Client: The target is an FCP1 homology domain-containing protein from Candidatus Woesebacteria.

Target sequence: MKEIQKGLITDFDNILVKTSDFVARHIFHTCDKLKIERPDGETVVDILVRRNLPFDKIFTELFGEQGPKILESYREDALETPYEATEGTVSLVGTLYKNGDRIVIVSNRTNKLQERLVQAGYNPKWFLAIIQPEVPKPDKEAYTGAIKLLHGQGVDRQYIYIIGDSIDDLEACPSDLVDNFYALTQDPKLIEMFERAGVKRTNIVDSFQNLPFLTTGNGRN

Starting minibinder: MTAKFTVRLISSKGIIEYTAKTGPKVLSSVDLDGLSPDIELIEVIVDYSDEVDGEDSITYSELIDQAIAVAQKFRERGFDVSPIIRKK

Computed backbone of the complex, before any changes:
């Protein structure tokens, strides 16, 4: 009997790589370099994690009219440092691939995703595909392509799992898959928001390593 | 739906790009056994739409299978390639 094949739909930013951590640290670095006061840490977390502002709006929100100048300085050396992979995730994704599980990236990013994936230590062949939806999250059609792809590879819908770090990811999730949606966050306010939106507390995890459908066989029932 | 399959061979000497309406056709444009050792990166990009151009429709399942097959031909030759699939 063939083992039941799992399908995983994952984002790139803040799931496979520590995007918000990098951005926050580099904002503080840029402030130190320019000898200006660092913004309040809770304000930065709110903007990057909870509100999920587009990157080009972050600097105006934090610094007002000085934002564009500070962003210019931010960019002078940001590209010299690769994004760091989320802890333990490179080896976990590699293990999922070797076990025959199917992994699809769904990301709103428009540029350089494969290069940054490699820089973070992932092997591109571990992923069945990278899908940039034409209609981005939180639109309900954002995951349609990935779900069809996984079905075409023999993955039953009940064994498709979706991992997100934001309410936009949850809102894009088909309502019949909410029980298979997992939120990756340590932020207490975001945890509360996910619970209010119908995500079970057991589906809110603080690390990729704690996802219960990984190699433990939970998705084989 | 209709599709455009793009293969880009990226090296220090520049980018060579092939496009076709199907995976097999884009592969036939590439000399797979004579790939330059200078190639640093290969991209496989599939752009698709719900438009119907005559009666030559491709199902989403067929499009996905072809995208994977194109990428697999380069993987067999040592290139780490993941197809990028975009709705236009």
């Amino acid at each position: 009997m063939k083992e039941i094949q799992k399908g995983l739909i994952t984002d790139f930013d803040n799931i496979l790589v520590k995007t918000s951590d990098f951005v926050a640290r580099h904002i503080f670095h840029t402030c130190d370099k320019l000898k200006i006061e660092r913004p309040d840490g809770e304000t930065v977390v709110d903007i990057l994690v909870r509100r999920n502002l587009p990157f080009d709006k972050i600097f105006t929100e934090l610094f007002g009219e000085q934002g564009p100048k500070i962003l210019e300085s931010y960019r002078e050396d940001a590209l010299e440092t690769p994004y760091e992979a989320t802890e333990g995730t490179v080896s976990l994704v590699g293990t999922l691939y070797k076990n025959g599980d199917r992994i699809v990236i769904v990301s709103n990013r428009t540029n350089k995703l494969q290069e940054r994936l490699v820089q973070a230590g992932y092997n591109p062949k571990w992923f069945l595909a990278i899908i940039q939806p034409e209609v981005p999250k939180p639109d309900k059609e954002a995951y349609t392509g990935a779900i069809k792809l996984l079905h075409g590879q023999g993955v039953d819908r009940q064994y498709i799992y979706i991992i997100g770090d934001s309410i936009d990811d949850l809102e894009a999730c088909p309502s019949d898959l909410v029980d298979n949606f997992y939120a990756l966050t340590q932020d207490p306010k975001l945890i509360e928001m996910f619970e209010r939106a119908g995500v079970k507390r057991t589906n809110i995890v603080d690390s990729f390593q704690n996802l219960p459908f990984l190699t433990t066989g939970n998705g084989r029932n | 739906m209709t599709a455009k399959f793009t293969v880009r061979l990226i090296s220090s000497k520049g980018i060579i790009e092939y496009t076709a309406k199907t995976g097999p056709k884009v592969l036939s444009s590439v000399d797979l056994d004579g790939l330059s050792p200078d190639i640093e990166l290969i991209e496989v990009i599939v752009d698709y739409s719900d438009e119907v151009d005559g009666e030559d429709s491709i199902t989403y399942s067929e499009l996905i299978d072809q995208a994977i097959a194109v990428a697999q031909k380069f993987r067999e030759r040592g290139f780490d390639v993941s197809p990028i699939i975009r709705k236009k």

Consultant: Every structure and binding effect here is computed, not measured.

Client: The first mutant changes binder Ser28 to Lys and Ser82 to Ile. Ser28, in helix 1, has no lasting target contact; Ser82, in strand 4, hydrogen-bonds to the target's Phe127 backbone. Would dropping it mean missing a better binder?

Consultant: Yes, it is predicted to bind better and becomes the baseline. Ile82 nestles against the target's Pro124 and Ile130, while Lys28 makes no steady contact. Burying that greasy patch probably helps, though the edits aren't separated.

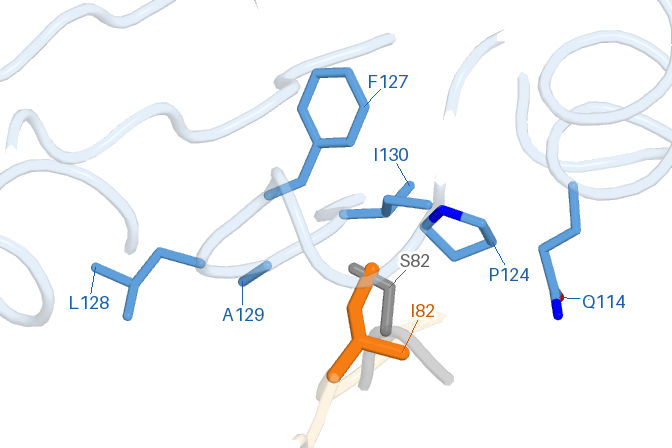
Ser82 to Ile near target Pro124, Phe127 and Ile130, with the old side chain gray, the new orange and the target's residues blue. Dashes in these pictures mark polar contacts in a single prediction; some don't hold up in repeat predictions, and the text doesn't count them.

Client: Asp80, in a loop, forms a salt bridge with the target's Lys125. Which way does affinity move with Asp80 to Trp?

Consultant: Downward, in the prediction. Trp80 lies against the target's Asn123 and Lys125, but the added surface apparently cannot replace the charge pairing.

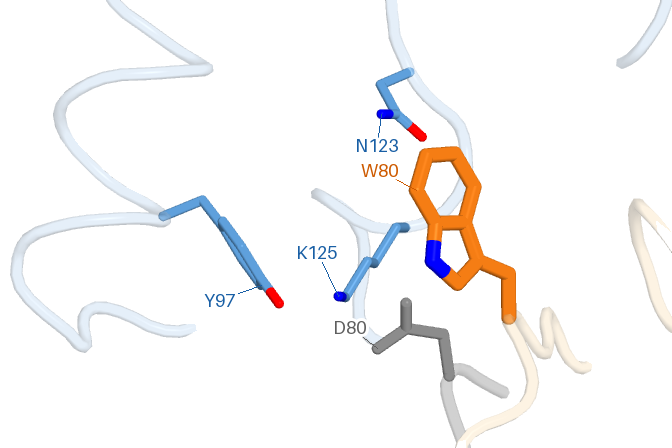
Asp80 to Trp near target Tyr97, Asn123 and Lys125.

Client: Tyr60, in helix 2, rests on the target's Glu134. Is Tyr60 to Trp an improvement or a regression?

Consultant: A predicted improvement, and it joins the baseline. Trp60 reaches the target's Ile131 and Pro133 as well as Glu134, and binder Ile64 now meets target Gly145. The larger ring likely covers more nonpolar surface.

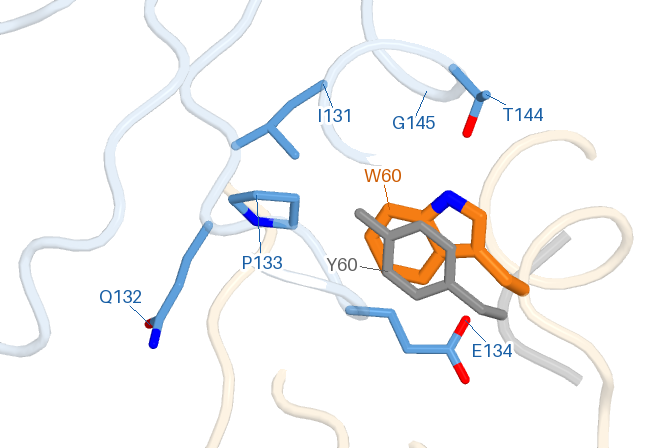
Tyr60 to Trp near target Ile131, Pro133 and Glu134.

Client: In strand 4, Ile82 contacts the target's Pro124, Phe127 and Ile130. Ile85 touches target Ile131 and pairs backbones with Ile130 and Gln132. Do Ile82 to Met and Ile85 to Ser weaken binding?

Consultant: Yes, greatly, by prediction, and no reliable bound arrangement emerges. Both edits remove branched, strand-favoring side chains, which may undermine the pairing with the target's strand.

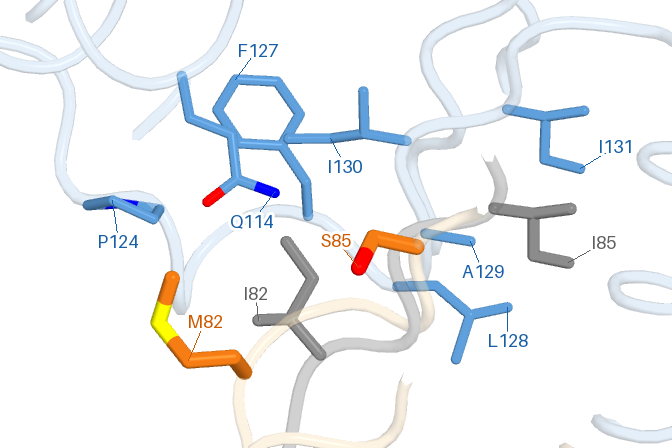
Ile82 to Met and Ile85 to Ser near target Pro124, Phe127, Ile130 and Ile131.

Client: Next are Tyr48 to Leu and Lys87 to Leu. Tyr48, in strand 3, hydrogen-bonds to the target's backbone from Gln132 to Glu134; Lys87, in strand 4, bonds to Gln132 through its backbone. Would I lose a better binder by skipping this?

Consultant: No, predicted binding falls sharply. Leu87 keeps its bond, but Leu48 loses touch with the target. I suspect the missing tyrosine hydroxyl, though either edit could contribute.

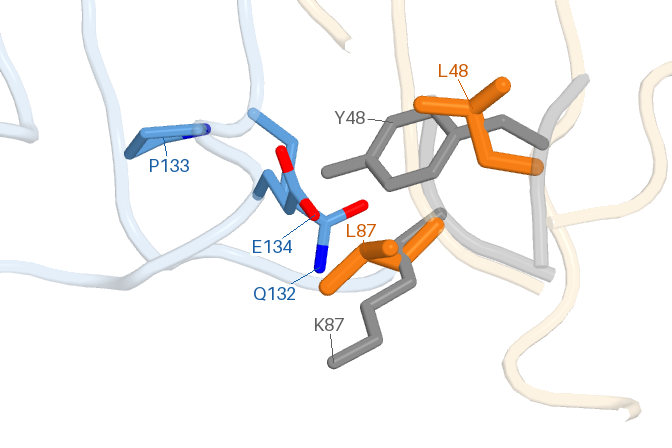
Tyr48 to Leu and Lys87 to Leu near target Gln132, Pro133 and Glu134.

Client: Gln72, in helix 2, grazes the target's Gln153, and Ile85 sits on target Ile131. Where does affinity go with Gln72 to Met and Ile85 to Met?

Consultant: Far down, as modelled. Met72 has no lasting contact, while Met85 keeps the backbone pairing and the Ile131 contact. The contacts don't explain so large a loss.

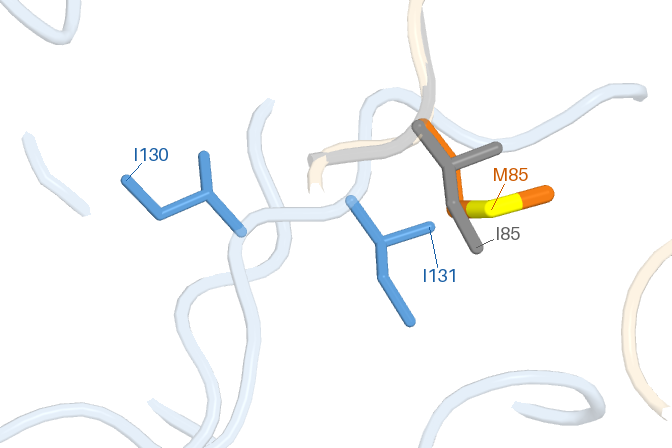
Ile85 to Met near target Ile130 and Ile131.

Client: Leu41, in strand 3, leans on the target's Lys125, Asp80's salt-bridge partner. Do Leu41 to Gln and Asp80 to His improve on the baseline or regress?

Consultant: They bring a large predicted regression. Gln41 only brushes Lys125, and His80 touches it without a salt bridge. Losing the negative charge is again a plausible cause.

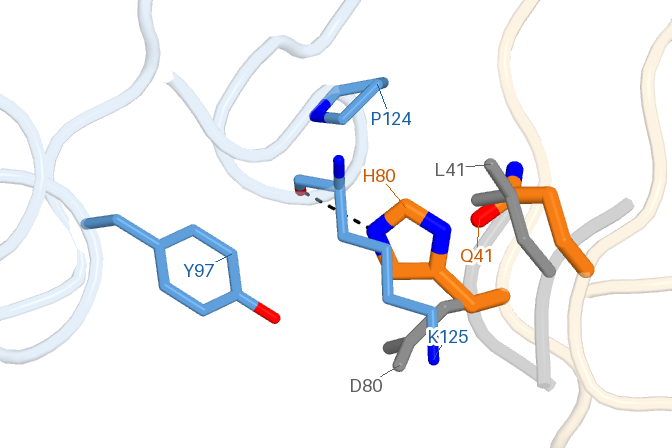
Leu41 to Gln and Asp80 to His near target Tyr97, Pro124 and Lys125.

Client: In helix 2, Ile64 contacts the target's Gly145 and Lys148, and Arg75 hydrogen-bonds to the target's Leu128 backbone. Is binding weaker with Ile64 to Leu and Arg75 to Pro?

Consultant: Yes, it is expected to be weaker. Leu64 retains only Gly145, and Pro75 makes no steady contact. Proline cannot donate arginine's hydrogen bond and may also distort the helix.

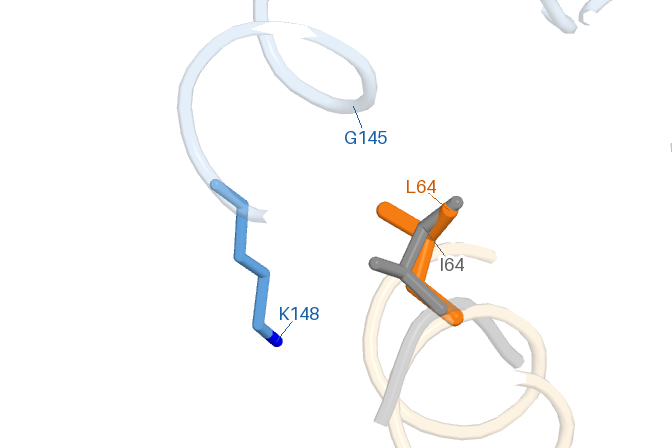
Ile64 to Leu near target Gly145 and Lys148.

Client: Arg75 to Ile and Lys87 to Ile replace residues bonded to the target's Leu128 and Gln132, respectively. Would discarding this mutant cost me a better binder?

Consultant: No, computed binding is far worse. Ile75 meets the target's Leu128 and Leu149, and Ile87 pairs backbones with Gln132 and Glu134. But the binder shifts, and Tyr48 loses its bonds to target Gln132 and Pro133. The new contacts seemingly don't repay the lost side-chain hydrogen bonds.

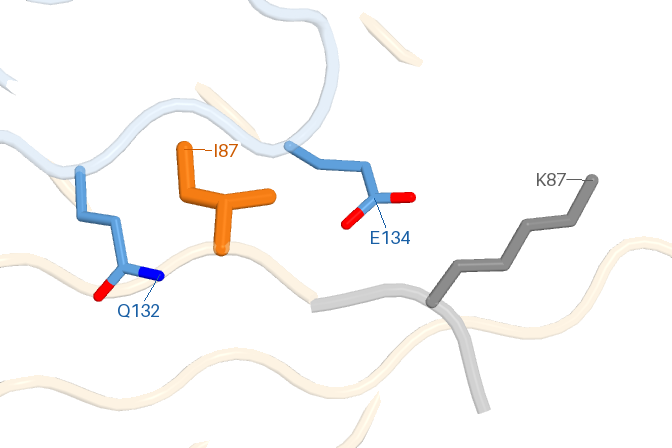
Lys87 to Ile near target Gln132 and Glu134, with the old binder laid onto the new pose.

Client: Trp60 covers the target's Ile131, Pro133 and Glu134. Which direction does Trp60 to Arg take affinity?

Consultant: Steeply downward in the prediction, with no trustworthy placement of the binder. Arginine could in principle pair with Glu134, but this spot appears to need a broad aromatic face.

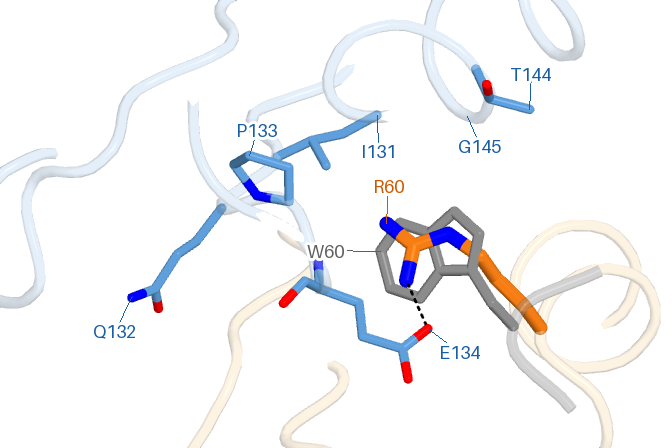
Trp60 to Arg near target Ile131, Pro133 and Glu134.

Client: Leu41 touches the target's Lys125, and Ile68, in helix 2, touches target Leu149. Are Leu41 to Trp and Ile68 to Met a step forward or back?

Consultant: A predicted step back. Met68 still meets Leu149, but Trp41 has no stable target contact, and binder Ser61 loses its backbone bond to target Lys148. Tryptophan may be too bulky to settle beside Lys125.

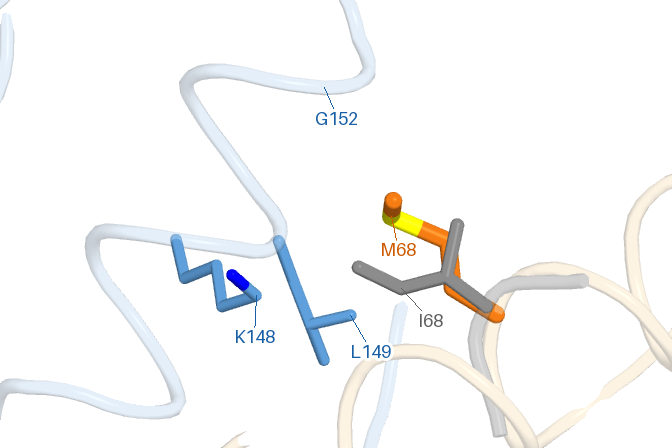
Ile68 to Met near target Lys148, Leu149 and Gly152.

Client: Trp60 and Ile85 both contact the target's Ile131. Does combining Trp60 to Arg with Ile85 to Phe weaken the binder?

Consultant: Yes, the predicted loss is large, and the complex has no dependable structure. Arg60 alone already does that, so this says little about Phe85 except that it offers no rescue.

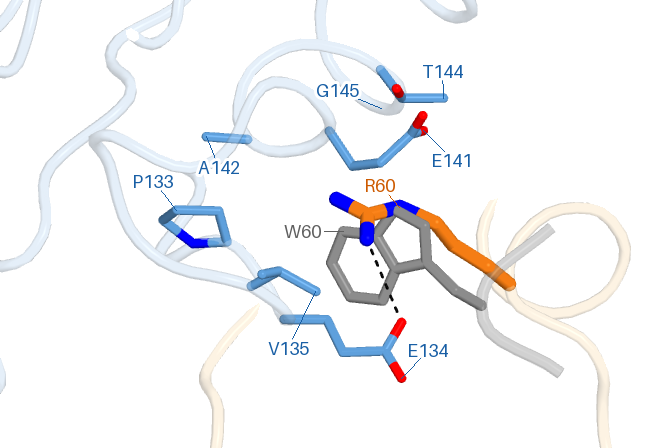
Trp60 to Arg near target Pro133, Glu134 and Glu141.

Client: Now Leu41 to Val and Ile64 to Tyr. Leu41 meets the target's Lys125, and Ile64 its Gly145 and Lys148. If I drop this one, do I miss a better binder?

Consultant: No, it is predicted to bind about the same, so the baseline stands. The binder shifts, and Val41 skims the target's Gln114 and Glu115. Tyr64 bonds to the target's Leu128 backbone and contacts Leu149 and Gln153, while Tyr48 loses some hydrogen bonds. Gains and losses seem to cancel.

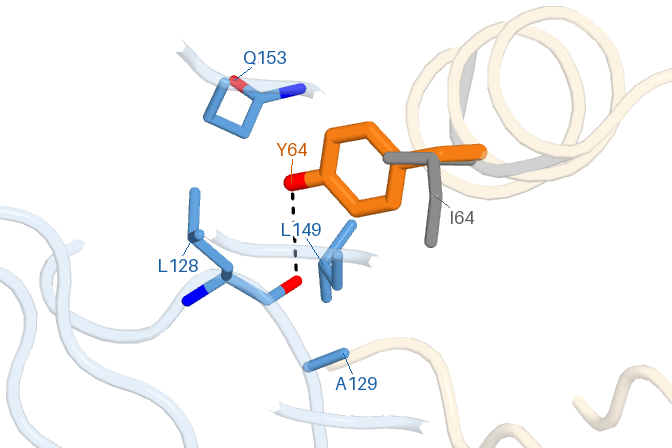
Ile64 to Tyr near target Leu128, Leu149 and Gln153, with the old binder laid onto the new pose.

Client: Leu41 and Asp80 both engage the target's Lys125. How does affinity move with Leu41 to Met and Asp80 to Thr?

Consultant: Sharply down, by prediction. Met41 keeps Lys125 and adds target Pro124, so the likelier cause is Thr80, which touches the lysine but cannot balance its charge.

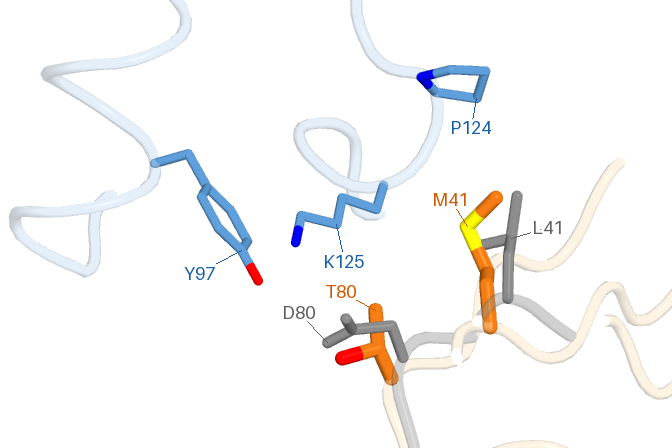
Leu41 to Met and Asp80 to Thr near target Tyr97, Pro124 and Lys125.

Client: Tyr48 bonds to the target's backbone around Pro133, and Ile82 sits among target Pro124, Phe127 and Ile130. Are Tyr48 to Arg and Ile82 to Arg an improvement or a regression?

Consultant: A severe predicted regression, without a credible binding pose. Burying a charge in that hydrophobic patch is probably costly, and the tyrosine's hydroxyl disappears too.

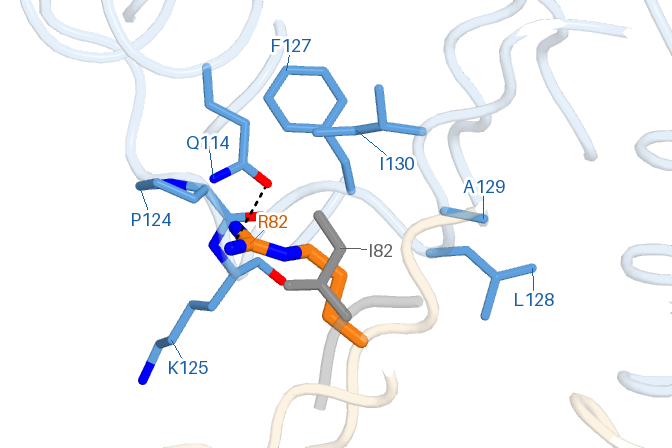
Ile82 to Arg near target Pro124, Phe127 and Ile130.

Client: Leu41 rests against the target's Lys125, and Ile68 against its Leu149. Do Leu41 to Ile and Ile68 to Arg make a weaker binder?

Consultant: No, modelled binding is about unchanged, and the baseline stays. Ile41 touches target Pro124 and Lys125, and Arg68 still reaches Leu149, perhaps using its long hydrocarbon stem.

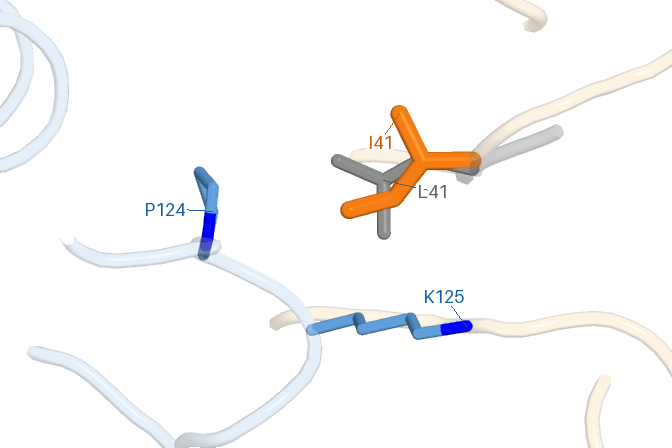
Leu41 to Ile near target Pro124 and Lys125.

Client: Glu43, in strand 3, brushes the target's Gln114, while Asp80 pairs with its Lys125. Would leaving out the mutant with Glu43 to Gln and Asp80 to Ile forfeit a better binder?

Consultant: No, predicted binding drops heavily. Gln43 still brushes Gln114, but Ile80 has no salt bridge, and binder Ile82 slips off target Pro124. That fits the other losses on replacing Asp80.

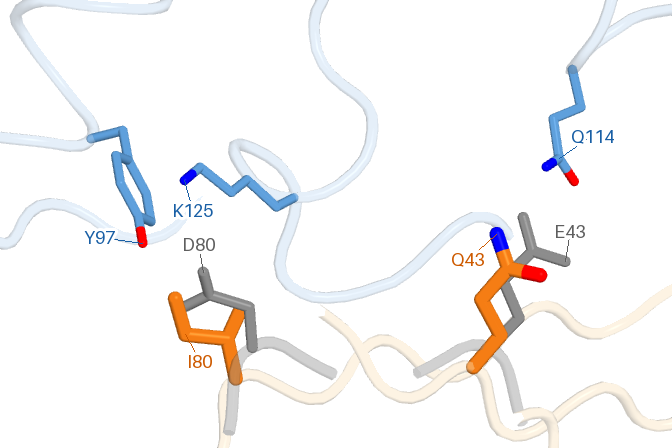
Glu43 to Gln and Asp80 to Ile near target Tyr97, Gln114 and Lys125.

Client: Ser61, in helix 2, hydrogen-bonds to the target's Lys148. Pro83, in strand 4, touches target Ala129 and pairs backbones with Ile130. Which way does affinity go with Ser61 to Asp and Pro83 to Val?

Consultant: Strongly upward in the prediction, making this the baseline. Val83 keeps those contacts and adds a backbone bond to target Leu128, and binder Asp80 gains a bond to target Tyr97. Asp61 only grazes Lys148. Valine supplies the backbone NH that proline lacks, which probably extends the strand pairing, though neither edit appears alone.

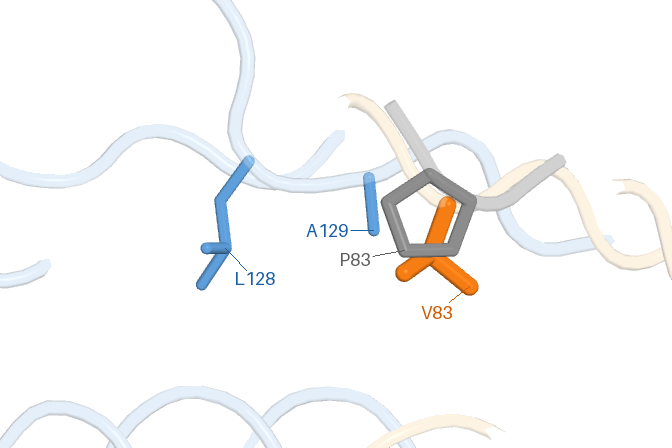
Pro83 to Val near target Leu128 and Ala129.

Client: Which design is best overall?

Consultant: That one, carrying Lys28, Trp60, Asp61, Ile82 and Val83. It is predicted to bind far better than the start, with a confidently modelled interface.

Final sequence: MTAKFTVRLISSKGIIEYTAKTGPKVLKSVDLDGLSPDIELIEVIVDYSDEVDGEDSITWDELIDQAIAVAQKFRERGFDVIVIIRKK

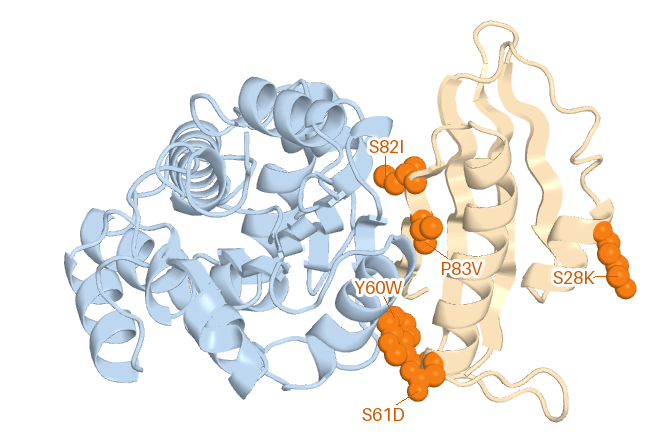
The whole final complex, with the target pale blue, the binder pale orange and side chains that differ from the start as orange spheres.

Client: So what does this target want from a binder?

Consultant: The predictions favor a binder strand pairing with the target's backbone from Leu128 to Gln132, with branched hydrophobic residues at binder positions 82, 83 and 85. They also favor tryptophan at 60 over target Ile131 and Pro133, and aspartate at 80 facing target Lys125. With less certainty, they favor keeping Tyr48 and Arg75 for their hydrogen bonds to the target's backbone. Binder positions 41, 64 and 68 seem more forgiving.

They argue against removing the charge at 80, putting arginine at 60 and, judging only from paired edits, charge at 82 or proline at 75 or 83.